Replacements in a minibinder directed at a bacterial asparagine synthetase domain-containing protein

Target sequence (bacterial asparagine synthetase domain-containing protein): MRYLLQPIPFSVRAYSLPDLFAGKLHAVLFRKWGSRVKGRDWYDMVWFAGRHPSVSLTHLEQRMRQSGNWTEPKSLDAADLRRLLLDAVARLDIDQARAEVVPFVRDRRALDVWSAGFFTDVIGRITPASGTGDKP

Starting binder sequence: SAEELFDKLSDGLYKYAQQYLSEDKEIILMAYFEEDLEDYIDDEEEMEENIDYAVKKIKKLAEKLNQ

All structures and outcomes described here were predicted by computation at the binding interface, not measured.

Carrying Y14R, the binder was predicted to bind more strongly than the starting design. In the binder's first helix, Tyr14 had rested against target Arg40 and hydrogen-bonded to Asp44. Arginine formed a salt bridge with Asp44 and lay against target Phe104, while Arg40 switched partners from binder Glu26 to Asp11. Pairing a positive charge with the aspartate probably contributed to the gain. This mutant became the template for subsequent replacements.

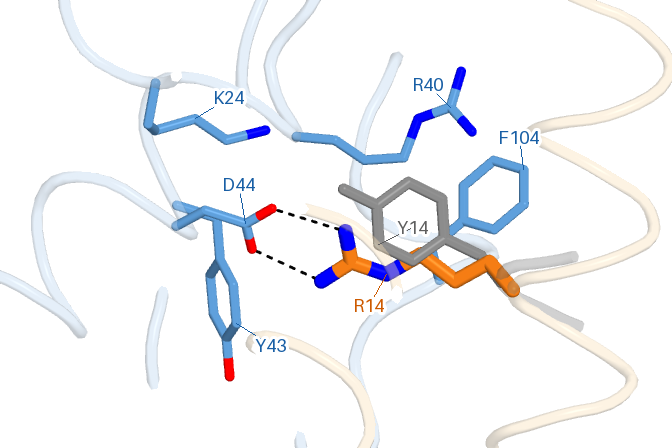
Y14R near target Arg40, Asp44 and Phe104, with the old side chain in gray, the new one in orange and target residues in blue. Here and below, any dashes link polar atoms that lie close in one sampled model; the discussion ignores those that don't recur across predictions.

The predicted outcome of E26I, E34D and E35D, all in the second helix, was a loss of binding. Ile26 gave up the salt bridge to target Arg106. Both aspartates kept their ionic pairings, but Asp35 no longer reached target Leu20 and Gly23. Either the missing charge or the shorter reach could have been responsible, and the template was retained.

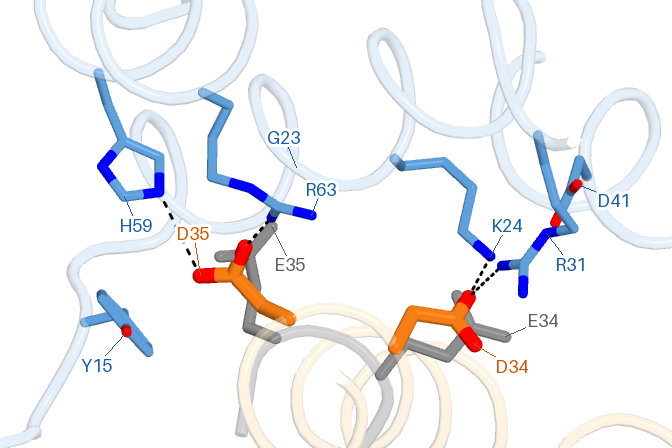
E35D and E34D with target Tyr15, Lys24, Arg31, His59 and Arg63.

With K15V, E35V and Y53V in place, the modelled binder greatly underperformed the template and could not be reliably positioned. Binder Lys15 had lain against target Phe104, whereas Tyr53 only grazed the target. Binder Glu35 had hydrogen-bonded to His59 and paired with Arg63, which a valine side chain cannot do, although its share of the loss was unresolved.

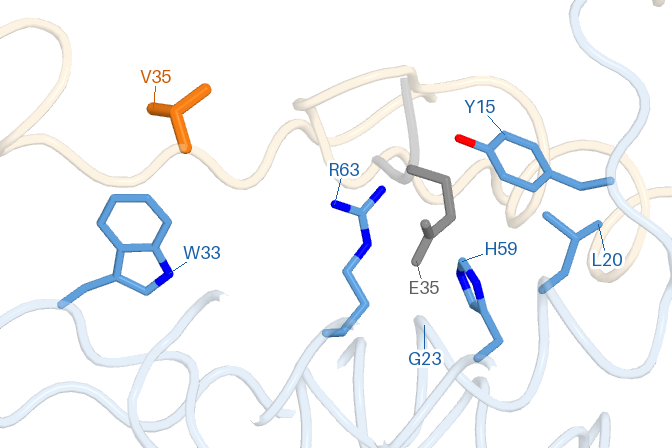
E35V laid onto the template's pose, near target Tyr15, Leu20, His59 and Arg63.

For L5I, R14Y and I41L, the prediction was a loss of affinity. The binder shifted, and the restored Tyr14 touched target Phe104 and hydrogen-bonded to its backbone, without a salt bridge to Asp44. Binder Ile5 and Leu41 made no stable target contacts. The result agreed with a preference for arginine at position 14, which was kept.

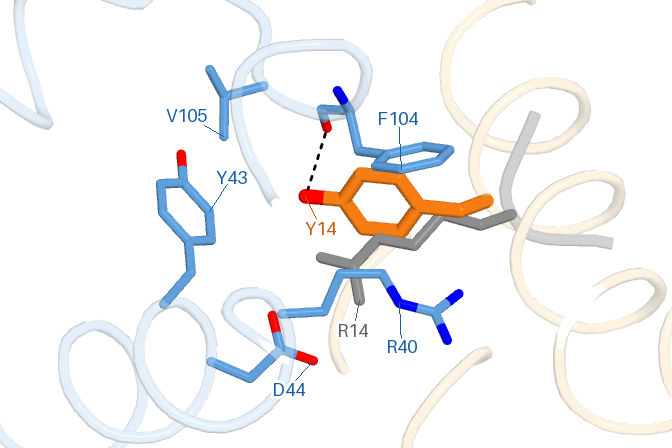
R14Y with target Arg40, Asp44 and Phe104.

When Q19S was examined, predicted binding was greatly diminished, and no dependable placement emerged. Gln19, in the binder's first helix, had made no lasting contact with the target, so contacts did not explain the result. Serine favors helices less than glutamine and may have unsettled this segment.

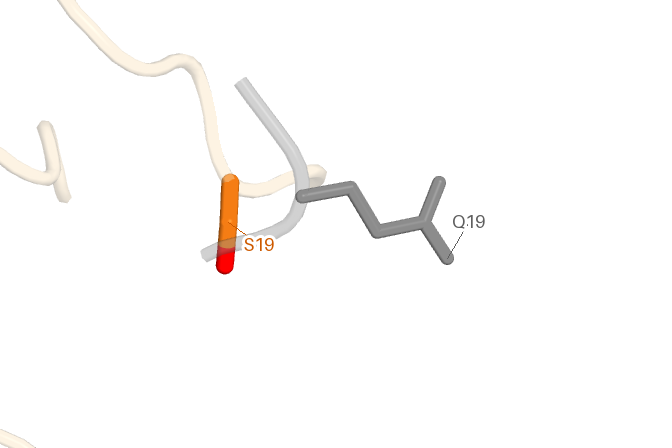
Q19S laid onto the template's pose, with no target residue close enough to draw.

Modelling of Y20L indicated severely impaired binding, with the binder's position left uncertain. Tyr20, in the same helix, had no consistent target partner either. Its ring may have supported the binder's own fold in a way that leucine could not. The template remained the Y14R mutant.

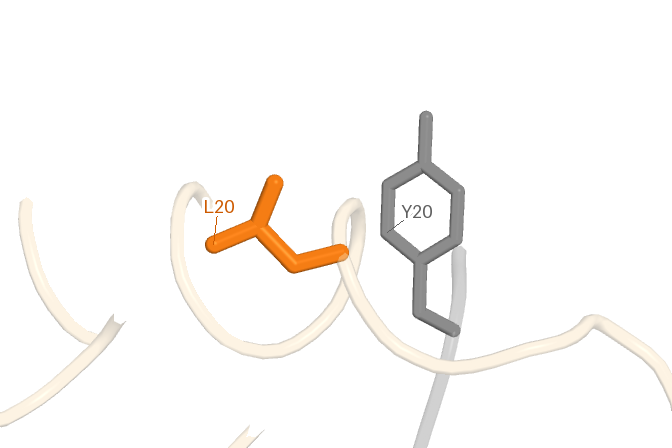
Y20L laid onto the template's pose, with no target residue within drawing range.

Carrying M30V, I41K and I58V, the binder was expected to bind more strongly than the template. Binder Ile41, in a loop, had brushed target Trp33, but none of the new side chains engaged the target steadily. Elsewhere, binder Ser22 gained a backbone hydrogen bond to target Arg106, and Asp7 lost its salt bridge to Arg36. The benefit was probably indirect and could not be assigned to one replacement. All three were carried into the new template.

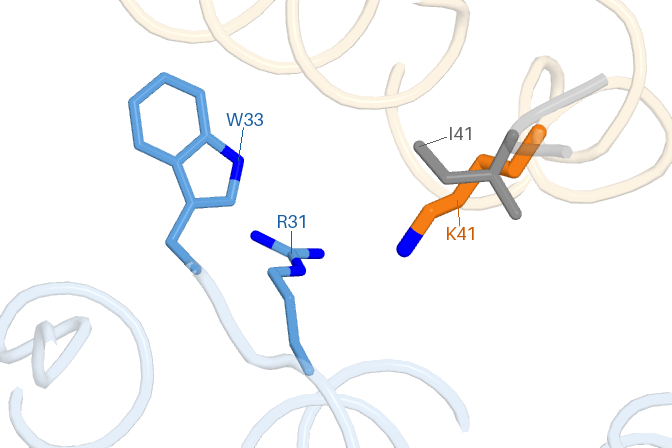
I41K beside target Arg31 and Trp33.

The computed outcome of K15E, E23T and E38D was a large loss of binding, without a credible arrangement of the complex. In the template, binder Lys15 lay against target Phe104, Glu23 against Tyr43 and Arg106, and Glu38 against Arg63. Each replacement shortened a contacting side chain, and K15E also reversed a charge, but their effects could not be separated.

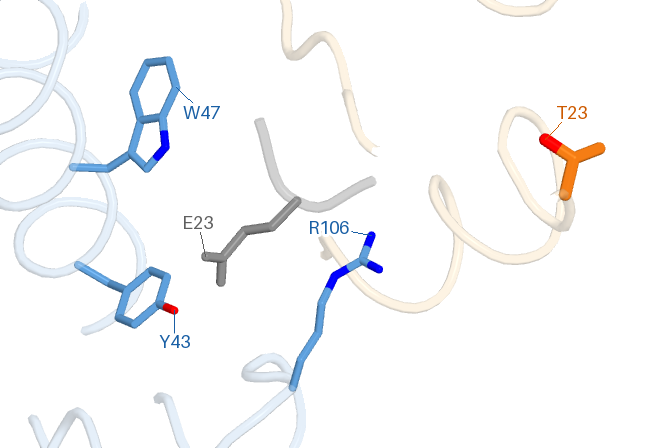
E23T laid onto the template's pose, near target Tyr43, Trp47 and Arg106.

With E23Q, E35Y and D36W in place, the binder fell far below the template in predicted binding. Gln23 preserved the hydrogen bond to target Tyr43, and Trp36 reached Phe10. Tyr35 lay broadly across the target and still hydrogen-bonded to His59, but lacked the salt bridge to Arg63. Added aromatic contact apparently did not compensate for removing acidic side chains beside a largely basic surface.

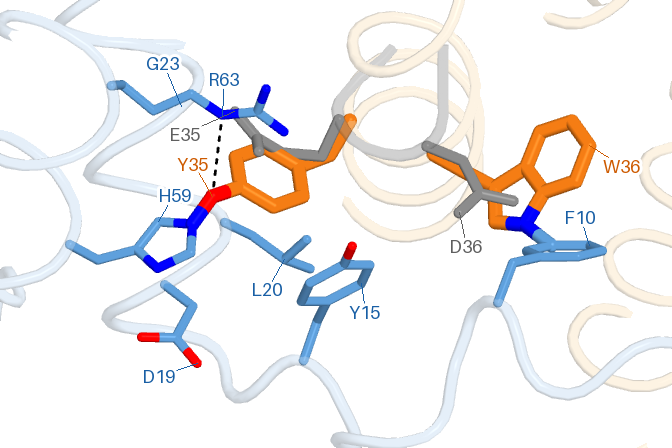
E35Y and D36W with target Phe10, Tyr15, His59 and Arg63.

For K41L, essentially no change in affinity was predicted. Neither residue at this loop position held a target contact, although binder Glu38 acquired a salt bridge to target Arg31. The lysine therefore seemed unnecessary for the earlier gain, but it stayed in the template.

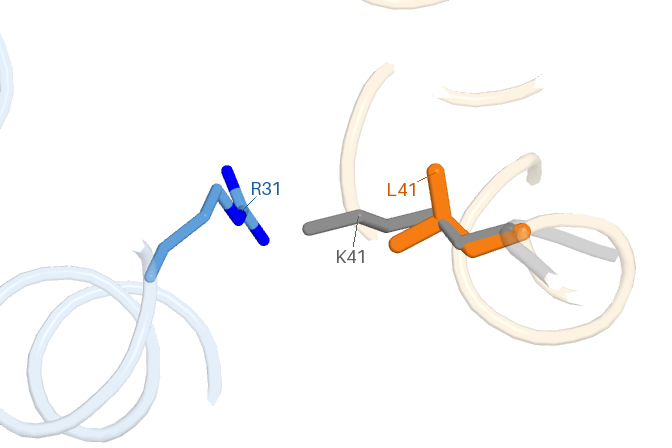
K41L near target Arg31.

When E34V, E35F and D39Q were introduced together, modelled binding was sharply reduced. Val34 lost the salt bridges to target Lys24 and Arg31, and Phe35 and Gln39 each lost the one to Arg63. Phe35 spread over target Tyr15, Leu20 and their neighbors but could not hydrogen-bond to His59. This end of the second helix and the following loop appeared to need negative charge more than bulk.

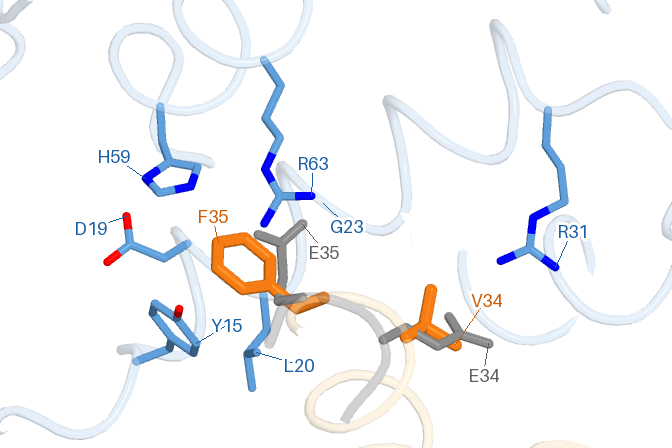
E35F and E34V with target Tyr15, Leu20, Arg31, His59 and Arg63.

Calculations on F6H, E26D and E35Q showed strongly impaired binding. His6 barely reached target Arg31, against which binder Phe6 had rested, while Asp26 still paired with Arg106. Gln35 hydrogen-bonded to target His59 and Arg63 but could form no salt bridge. This again suggested a role for charge at position 35, though the loosened contact at position 6 may also have mattered.

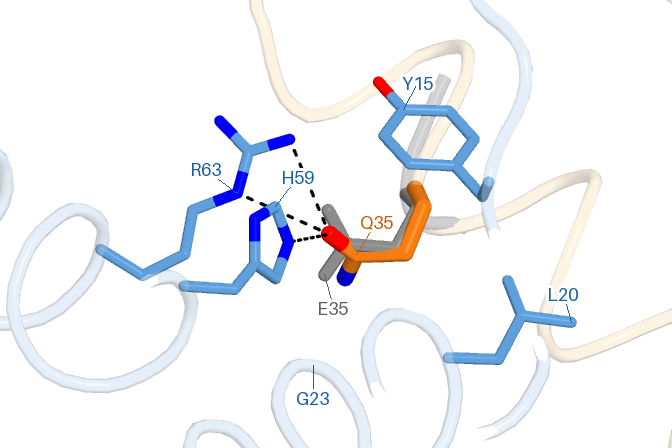
E35Q with target Tyr15, Leu20, His59 and Arg63.

Carrying Q18R, E23I and D39S, the binder was predicted to be weaker than the template. Arg18 exchanged the glutamine's hydrogen bond to the target Phe104 backbone for bonds to the Pro103 and Val105 backbone, and lay against Arg106, a like charge. Ile23 still touched target Tyr43 but lost its hydrogen bond, and Ser39 disengaged from Arg63. Losing two acidic groups may have outweighed the new contacts.

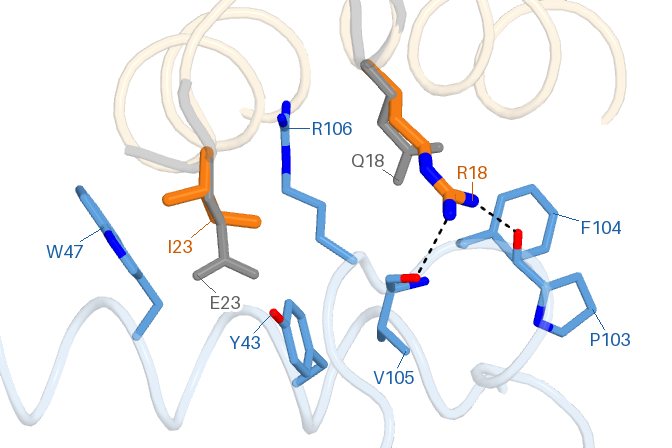
Q18R and E23I with target Tyr43, Pro103, Phe104, Val105 and Arg106.

The expected outcome of N50F was a large loss of binding, and the complex could not be modelled with confidence. Asn50, in the binder's third helix, had no regular contact with the target, leaving no direct explanation. A bulky ring may have disturbed the packing between the binder's helices.

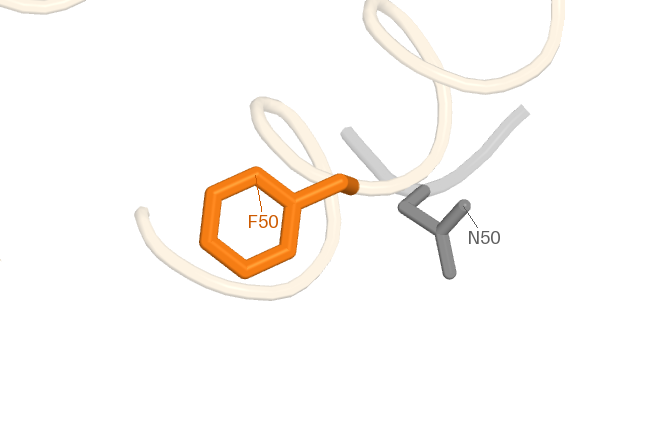
N50F laid onto the template's pose, with no target residue near enough to show.

With L21E in place, the binder performed far worse than the template in the prediction and lacked a well-defined position. Leu21, in the loop between the first two helices, had hydrogen-bonded to target Arg106 through its backbone. Glutamate has the same backbone groups, so the hydrophobic side chain was perhaps needed to hold the loop in shape.

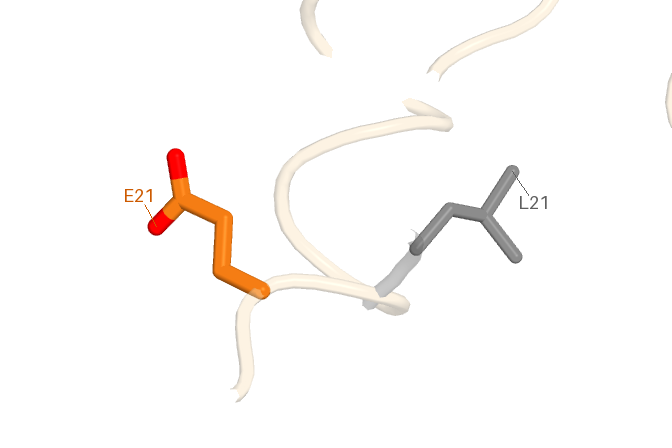
L21E laid onto the template's pose, with no target residue close enough to include.

For D39E, the computed affinity was about the same as the template's. The longer side chain preserved this loop's salt bridge to target Arg63, while binder Asp7 traded contact with target Trp33 for a salt bridge to Arg36. Either acid seemed to serve at position 39, and the aspartate was retained.

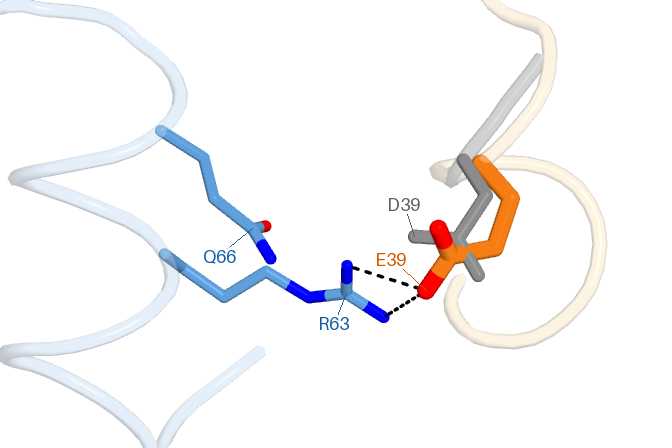
D39E with target Arg63 and Gln66.

When K15E, S22D and D39K were examined, predicted binding was greatly diminished, and no trustworthy complex was obtained. The replacements altered the binder residue against target Phe104, the loop that bonded to Arg106, and a partner of Arg63. Lys39 would be expected to repel Arg63, but K15E had also been present in an earlier mutant that lost its placement, so the cause remained open.

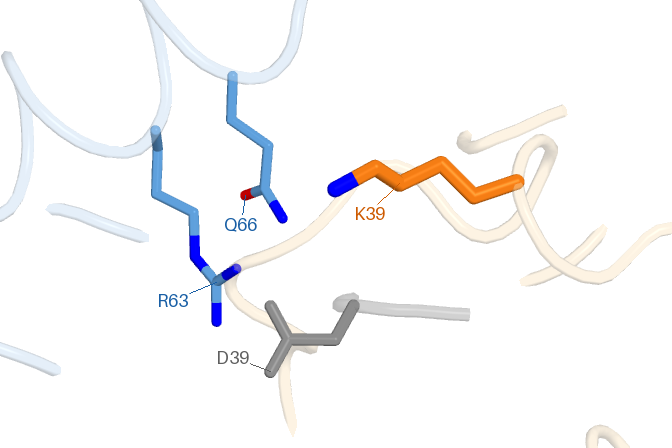
D39K laid onto the template's pose, near target Arg63 and Gln66.

Modelling of K15G, I28L and Y32F pointed to severely impaired binding in a shifted orientation. Gly15 lost contact with target Phe104. Binder Ile28 had sat against target Leu17 and Trp47, whereas Leu28 only skimmed Leu17 and Leu20, and binder Ile27 came away from Phe48. Phe32 still met target Tyr15. A poorer fit to the hydrophobic patch and a helix weakened by glycine were both plausible causes.

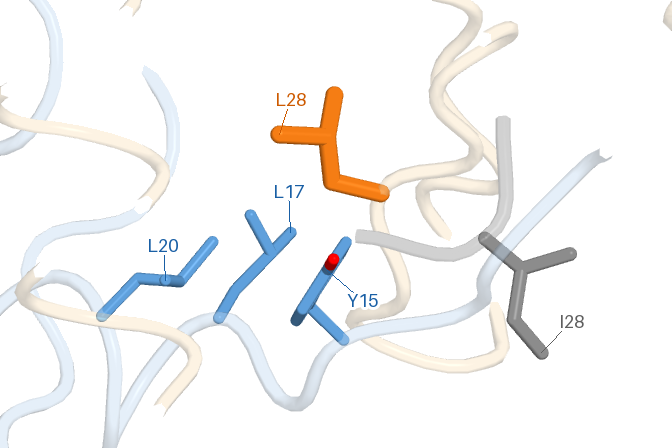
I28L with target Tyr15, Leu17 and Leu20, with the old binder laid onto the new pose.

Carrying D7H, E23L and E38I, the binder was expected to bind more weakly than the template. His7 touched target Arg31 and Trp33 but lost the salt bridge to Lys38. Leu23 lay against target Trp47 and Arg106 without the hydrogen bond to Tyr43, and Ile38 remained against Arg63. Nonpolar contact again seemed a poor substitute for polar pairing, and the template was kept.

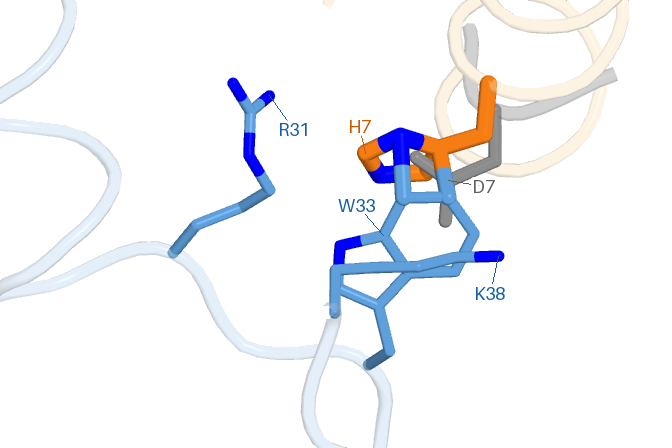
D7H with target Arg31, Trp33 and Lys38.

The best design overall carried Y14R, M30V, I41K and I58V. It was predicted to bind far better than the starting design, with a confidently modelled interface.

Final binder sequence: SAEELFDKLSDGLRKYAQQYLSEDKEIILVAYFEEDLEDYKDDEEEMEENIDYAVKKVKKLAEKLNQ

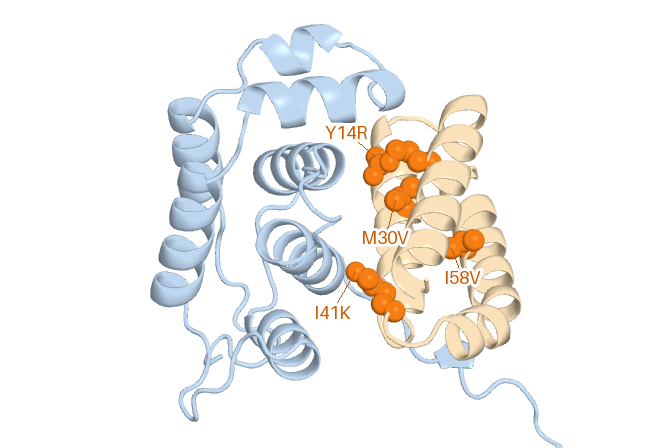
The final complex, with the target in pale blue, the binder in pale orange and side chains that differ from the start as orange spheres.

Taken together, the predictions favored a hydrophobic center surrounded by complementary charges. Binder Ile27, Ile28 and Ala31 covered the patch formed by target Leu17, Leu20, Trp47 and Phe48, with binder Tyr32 against target Tyr15. In the first helix, arginine was preferred to tyrosine at position 14, opposite target Asp44, and Lys15 lay against target Phe104. Acidic binder residues met the basic rim: Asp7 with Lys38, Asp11 with Arg40, Asp24 with Arg51, Glu26 with Arg106, Glu34 with Lys24 and Arg31, and Glu35 and Asp39 with Arg63. Position 39 accepted either acid, and position 41 either lysine or leucine.

The predictions disfavored trading these acids for neutral or aromatic side chains. Every mutant that replaced binder Lys15, Glu23 or Glu35 fared worse, although each carried other changes too. They also favored keeping binder Gln19, Tyr20, Leu21 and Asn50, where the single replacements tried caused large predicted losses even though the original side chains had no steady contact with the target.